# A minibinder against a bacterial rhodanese-related sulfurtransferase

The starting design is an 82-residue minibinder that lays its third and fourth helices against a bacterial rhodanese-related sulfurtransferase.

Starting design: SNYSDKEVREMIEEAIAAAKRMKANPNDKEAEEVMRRIYRIFEKSHALRKRFFKMLREYDEYEELARDINAALRIVKERLRQ

Target: MDELQRLQHWYRKQCNEDWEHTFGVTIETLDNPGWHVSIDLIETELEQKPFASISHGDSEDDADWIICTVEKSQFVASGGAGNLTELLGVFLSWAEA

Co-folded model of the target and the binder:
């Protein structure tokens, strides 16, 4: 499955007529240019799962860059205009491990 | 219809207080009535519900507050379906 299919699968698993009314996934563009992804982890199996922050590149100088962290029970990631699939892949590899 | 940022913050403060009371006593009828009003507002406006929780993220205790408010909303939802 590609990254979008894997993300949809994960999202569907969280939907229980309750969680999805409050929480979810946000993907939006940045003016760097780039992408910002946030995924709520509260009341999911990932809420307490350790995440080692990941980064490469420099958002000010490089076209190819990412920053991924977990904070306040939310996966928060940003990256360059060509990095959306990589951001989703970081989340999914972590979530599926 | 439209709520100002001030009005949403007031609703957040009411929800925090009511959720704490319901956590201590799930049969606290005064607190339950506050949460029933908020639940009904959220049912009429998904945009307001999203905005409420987005503003709640600004609180230091966001994780605990979100869990407490959601738990109180679940109690209200179940009681209204009966």
């Amino acid at each position: 499955m590609d990254e979008l299919q894997r993300l949809q699968h994960w999202y569907r698993k969280q939907c229980n007529e309750d969680w999805e009314h409050t929480f979810g996934v946000t993907i939006e563009t940045l003016d760097n240019p780039g992408w910002h992804v946030s995924i709520d982890l509260i009341e999911t199996e990932l809420e307490q799962k350790p995440f080692a922050s990941i980064s490469h590149g420099d958002s000010e100088d490089d076209a190819d860059w990412i920053i991924c962290t977990v904070e306040k029970s939310q996966f928060v990631a940003s990256g360059g205009a060509g990095n959306l699939t990589e951001l989703l892949g970081v989340f999914l590899s972590w979530a599926e491990a | 219809s439209n709520y100002s940022d001030k009005e949403v913050r007031e609703m957040i403060e009411e929800a925090i207080a009511a959720a704490k009371r319901m956590k201590a006593n799930p049969n606290d009828k005064e607190a339950e009535e506050v949460m029933r009003r908020i639940y009904r507002i959220f049912e009429k406006s998904h945009a307001l519900r999203k905005r409420f929780f987005k503003m709640l993220r600004e609180y230091d205790e966001y994780e605990e507050l979100a869990r407490d408010i959601n738990a109180a909303l679940r109690i209200v939802k179940e009681r209204l379906r009966q």

From binder helix 3, R49 and F53 meet the target's H21–T22 patch, while R57 reaches target D40, K72 and Q74. From helix 4, Y62 rests on target I42, E63 meets target K72 and S73, and R67 and R74 pair with acidic target residues.

All structures and outcomes here come from computation, not measurement. Each variant makes one swap in the parent, meaning the best design so far.

## Helix 3 and the following loop

Problem: Is any binding penalty predicted from E58M?

Solution: None, and no bonus either. Binder E58, at the end of helix 3, only grazes target K72, and methionine finds no lasting contact. Neither seems to contribute much, and the parent stays.

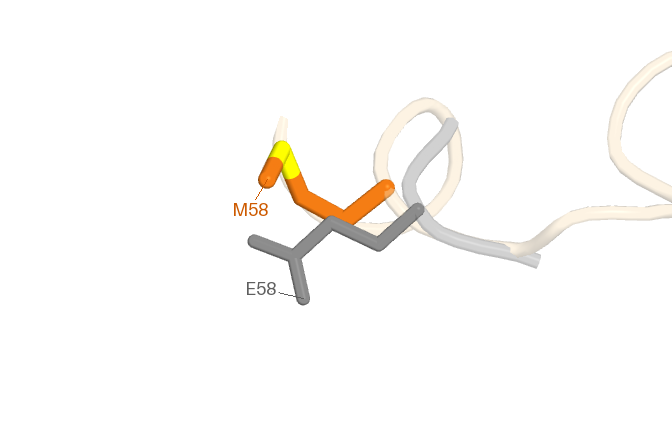
E58M, with no target residue near enough to draw; close-ups show the old side chain in gray, the new in orange and target residues in blue. Throughout, dashed lines are the polar contacts of just the one model drawn; the description keeps to bonds found in a majority of the models.

Problem: How does F53Y stack up against the parent on predicted binding?

Solution: Roughly level. Tyrosine keeps the contact with target T22 and adds target F23. Elsewhere, binder N70 engages target E43, while binder R57 trades its salt bridge with target D40 for a hydrogen bond to the target's E71 backbone. Gains and losses may cancel, and F53 stays.

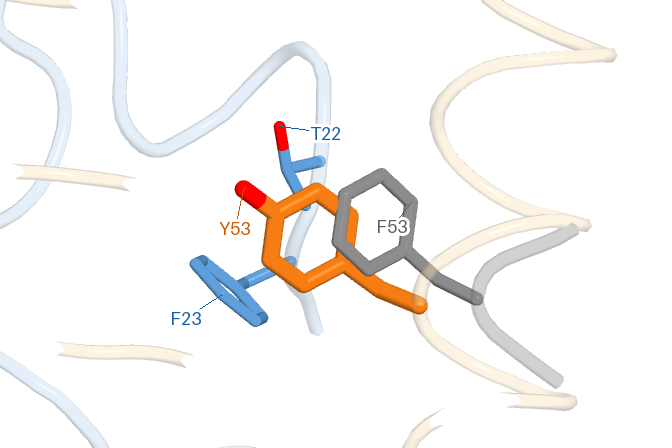
F53Y beside target T22 and F23.

Problem: If the binder carried Y59F, would its modelled binding get stronger?

Solution: No, it would stay about the same. This loop residue hydrogen-bonds to target K72 through its backbone, which plausibly makes the hydroxyl dispensable. Binder R57 again shifts from target D40 toward E71, also leaning on K72. The parent keeps Y59.

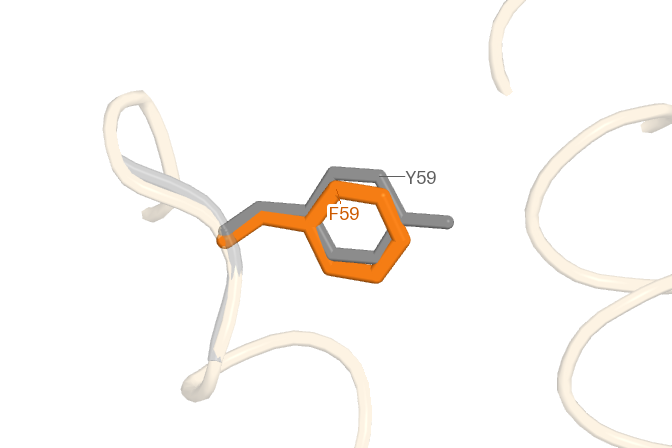
Y59F, with no target residue near enough to draw.

Problem: Does R57Y bring a predicted binding penalty?

Solution: No, it brings a bonus. Tyrosine gives up the salt bridge with target D40 but keeps the backbone hydrogen bond to target K72 and the packing against Q74. It also lies against K72 and hydrogen-bonds to Q74, suggesting that a ring with a polar tip suits this spot. The variant becomes the parent.

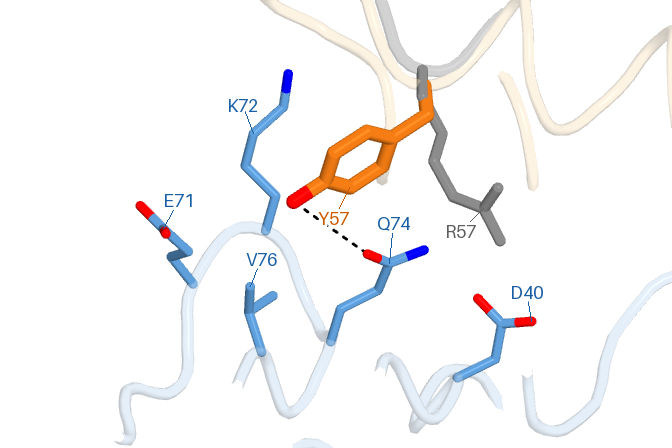
R57Y among target D40, E71, K72, Q74 and V76.

## Around target D18, T22 and F23

Problem: Where does N70L stand against the parent on computed binding?

Solution: Ahead of it. On helix 4, asparagine hydrogen-bonds to target T22 and touches F23; leucine keeps only the F23 contact, probably as a better nonpolar partner for that ring. Elsewhere, binder R49 gains a salt bridge to target D18 and binder K50 settles against target H21, while binder R74 and K77 lose some contact with target D18 and E17. L70 is carried forward.

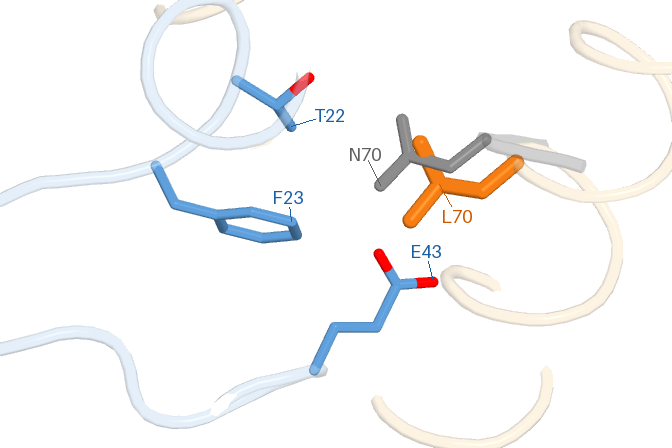
N70L beside target T22, F23 and E43.

Problem: Would K50R be expected to strengthen binding?

Solution: No, predicted binding hardly moves. Lysine, on helix 3, hydrogen-bonds to the target's E20 backbone and lies along H21 and T22. Arginine retains only the T22 contact, so the contacts alone do not explain the tie; keeping the positive charge may be enough. K50 stays.

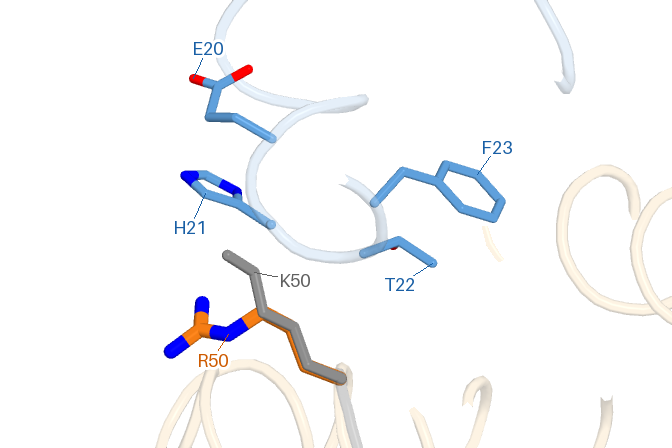
K50R beside target E20, H21, T22 and F23.

Problem: Is there any cost to modelled binding from R74L?

Solution: Yes, a large one. Arginine reaches from helix 4 to form salt bridges with target D18 and E43. Leucine, shorter and uncharged, holds no stable contact, and the lost charge pairing is the likely cause. The parent keeps R74.

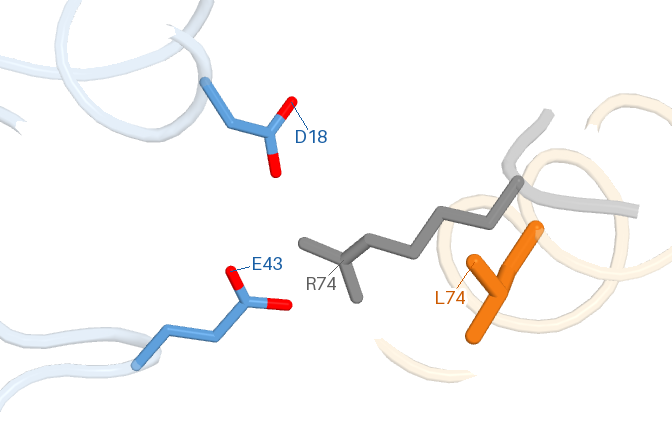
R74L with target D18 and E43.

Problem: How does L70I compare with the parent on predicted binding?

Solution: It falls behind. Both side chains sit against target F23, so the contacts do not explain the gap. Isoleucine branches closer to the backbone and may fit the ring or the helix less comfortably. L70 stays.

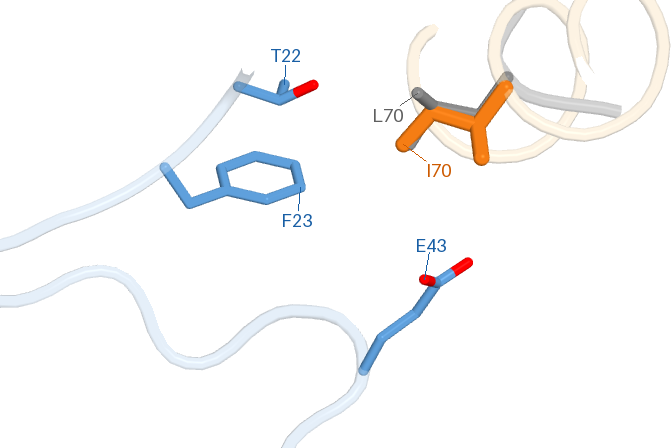
L70I beside target T22, F23 and E43.

## Across the faces of helices 3 and 4

Problem: With A66G, would the binder be predicted to bind more strongly?

Solution: No, far more weakly. Alanine on helix 4 only brushes target I42, yet with glycine the binder cannot be placed reliably on the target. So light a contact hardly explains this; glycine's flexibility may destabilize the helix. A66 stays.

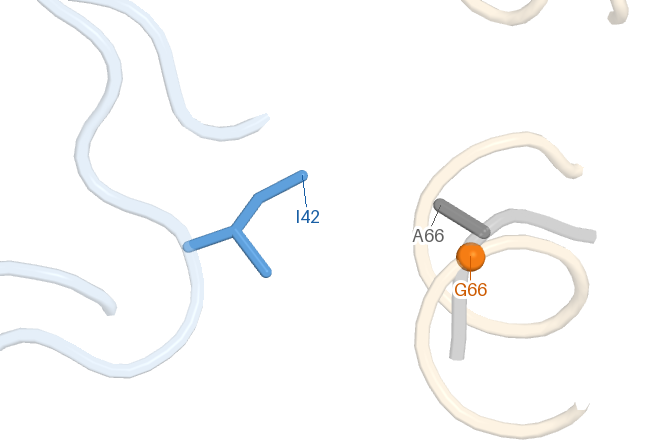
A66G beside target I42.

Problem: Is any binding penalty computed for K50E?

Solution: Yes, a heavy one. Glutamate loses lysine's hold on target E20, H21 and T22. Binder H46 also leaves target H21, and binder R49 exchanges its bonds to target D18 and T22 for one to the H21 backbone. A negative charge is probably unwelcome near target D18 and E20. The parent is unchanged.

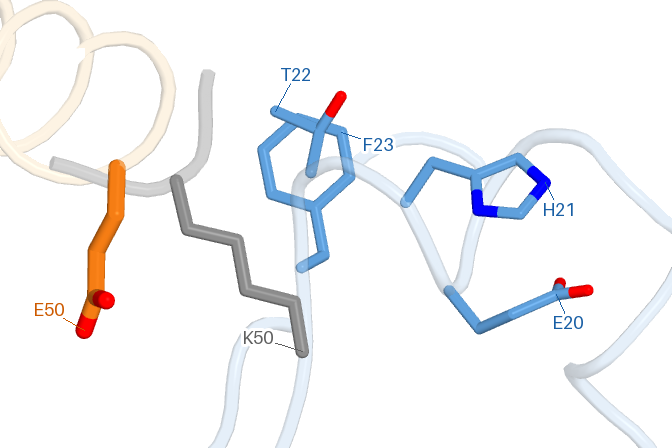
K50E beside target E20, H21, T22 and F23.

Problem: How does E63R stack up against the parent on modelled binding?

Solution: Far behind it. Glutamate on helix 4 nestles against target K72 and S73 and hydrogen-bonds to S73. With arginine, no dependable bound arrangement emerges. A long, positive side chain may be a poor match beside target K72, and E63 stays.

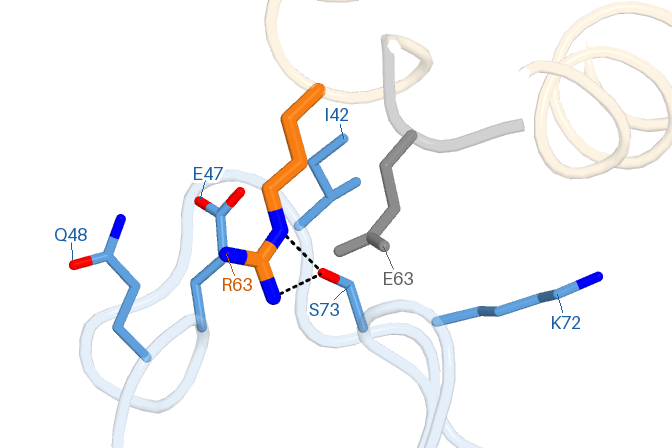
E63R among target I42, E47, Q48, K72 and S73.

Problem: If the binder carried R49Q, would its predicted binding get stronger?

Solution: Yes, it would. Glutamine on helix 3 preserves the packing against target H21 and the hydrogen bond to T22, while dropping the salt bridge to target D18. The contacts do not explain the gain, though a shorter side chain may give up less freedom on binding. This variant becomes the parent.

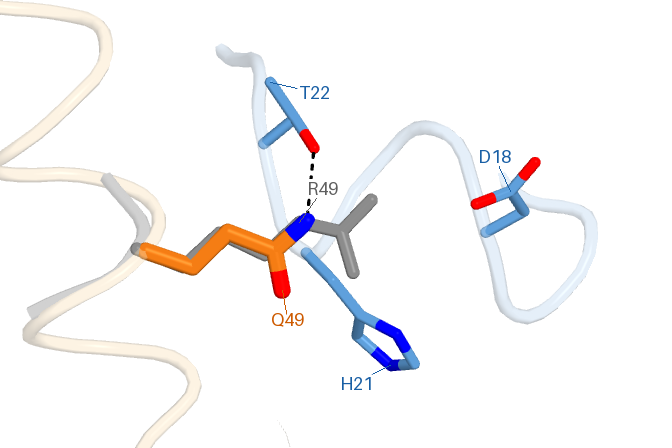
R49Q beside target D18, H21 and T22.

## The target's K72 loop and H21 helix

Problem: Does E63M carry a predicted binding penalty?

Solution: Yes, a large one. Methionine is similar in length to glutamate but lacks the carboxylate that hydrogen-bonds to target S73 beside K72, and the binder's placement becomes uncertain. Together with E63R, this suggests that the acidic group itself matters. E63 stays.

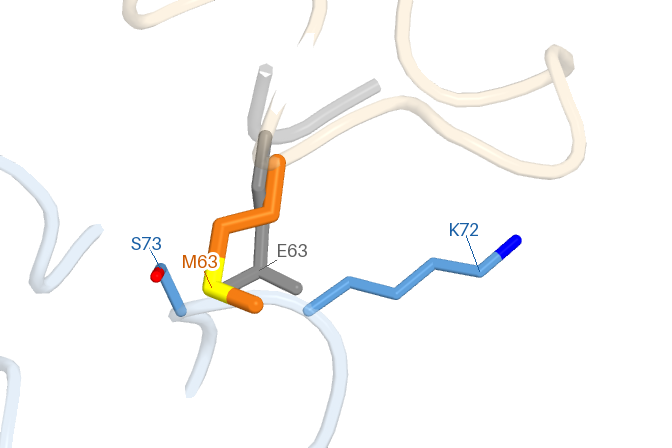
E63M beside target K72 and S73.

Problem: Where does Y57L stand against the parent on computed binding?

Solution: About even. Leucine keeps the backbone hydrogen bond to target K72 and the packing against Q74, but loses tyrosine's packing against K72 and its hydrogen bonds to target E71 and Q74. The polar tip therefore looks optional, and an uncharged side chain that covers Q74 may suffice. The parent keeps Y57.

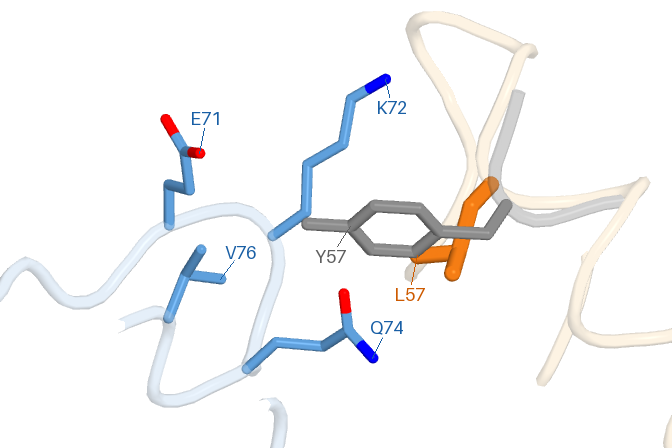
Y57L among target E71, K72, Q74 and V76.

Problem: Now that the parent carries Q49, would K50E strengthen modelled binding?

Solution: No, it would weaken it sharply. Glutamate still touches target T22 but loses H21 and the E20 backbone bond. Binder Q49 also leaves target H21, and binder K54 loses its hydrogen bond to target T26. Charge repulsion is again a plausible cause, and K50 stays.

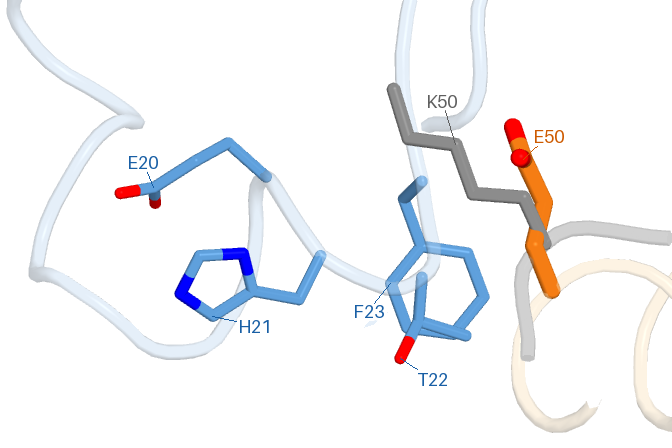
K50E with target E20, H21, T22 and F23.

Problem: Is any binding penalty expected from E63D?

Solution: Yes, though a milder one than with arginine or methionine. Aspartate still touches target K72 and hydrogen-bonds to S73, but no longer rests against S73. The acid appears to preserve part of the interaction, with glutamate's extra length completing the fit. E63 stays.

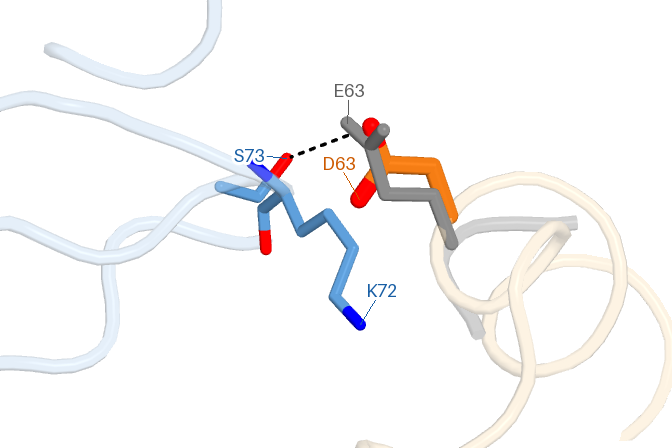
E63D beside target K72 and S73.

## Packing at target I42, F23 and H21

Problem: How does A66I compare with the parent on predicted binding?

Solution: It trails. Isoleucine presses against target F23 and I42, where alanine only skims I42. However, binder Y57 shifts toward target D40, losing contacts with E71, K72 and Q74, and binder E63 comes near the like-charged target E47. The added bulk may push the interface out of register, and A66 stays.

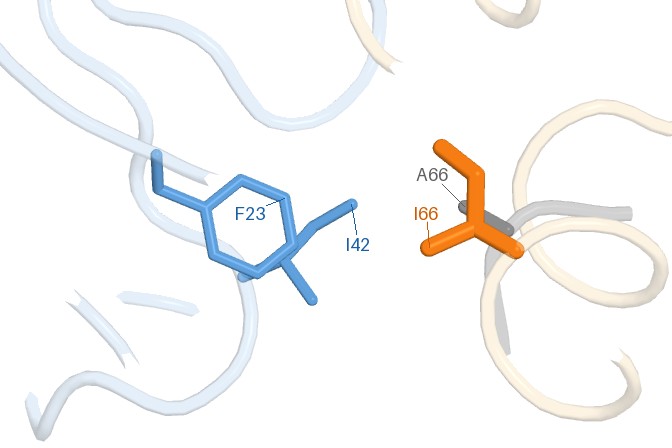
A66I beside target F23 and I42.

Problem: Would H46N make computed binding stronger?

Solution: No, it would weaken it instead. Histidine on helix 3 rests against target H21; asparagine keeps that contact and adds a hydrogen bond to it. The contacts do not account for the loss, although ring against ring may be the better match. H46 stays.

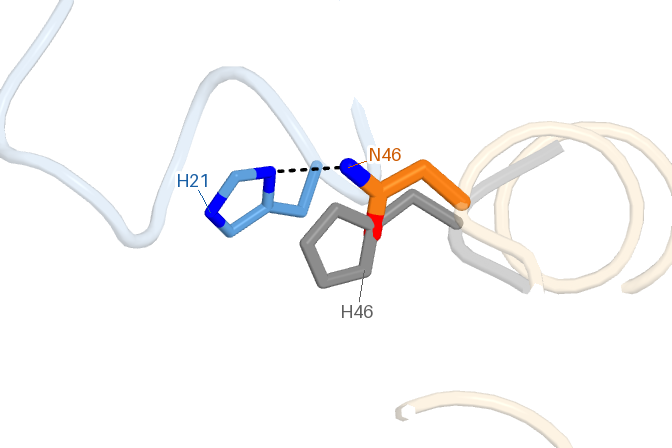
H46N beside target H21.

## The whole interface

The best design carries R49Q, R57Y and N70L. Its predicted binding is far better than that of the starting design, and its interface is modelled with confidence.

Final design: SNYSDKEVREMIEEAIAAAKRMKANPNDKEAEEVMRRIYRIFEKSHALQKRFFKMLYEYDEYEELARDILAALRIVKERLRQ

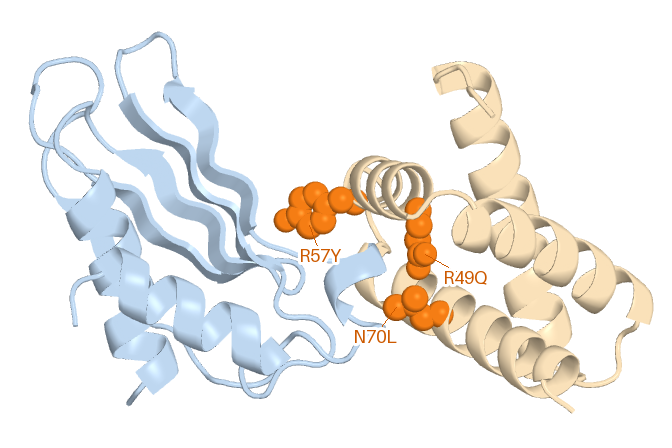
The final complex, with the target in pale blue, the binder in pale orange and the side chains changed by R49Q, R57Y and N70L as orange spheres.

On binder helix 3, the predictions favor histidine over asparagine at 46, glutamine over arginine at 49, and a positive lysine or arginine at 50, all around target H21 and T22. Phenylalanine and tyrosine serve about equally at 53. Position 57 does best with an uncharged side chain, tyrosine or leucine, against target Q74, while 58 and 59 tolerate the swaps tried.

On helix 4, they favor glutamate at 63 for target K72 and S73, a small, helix-friendly alanine at 66, leucine at 70 against target F23, and arginine at 74 for target D18 and E43. They weigh most heavily against glutamate at 50, losing the acid at 63, glycine at 66 and leucine at 74, and also disfavor aspartate at 63 and isoleucine at 66 or 70.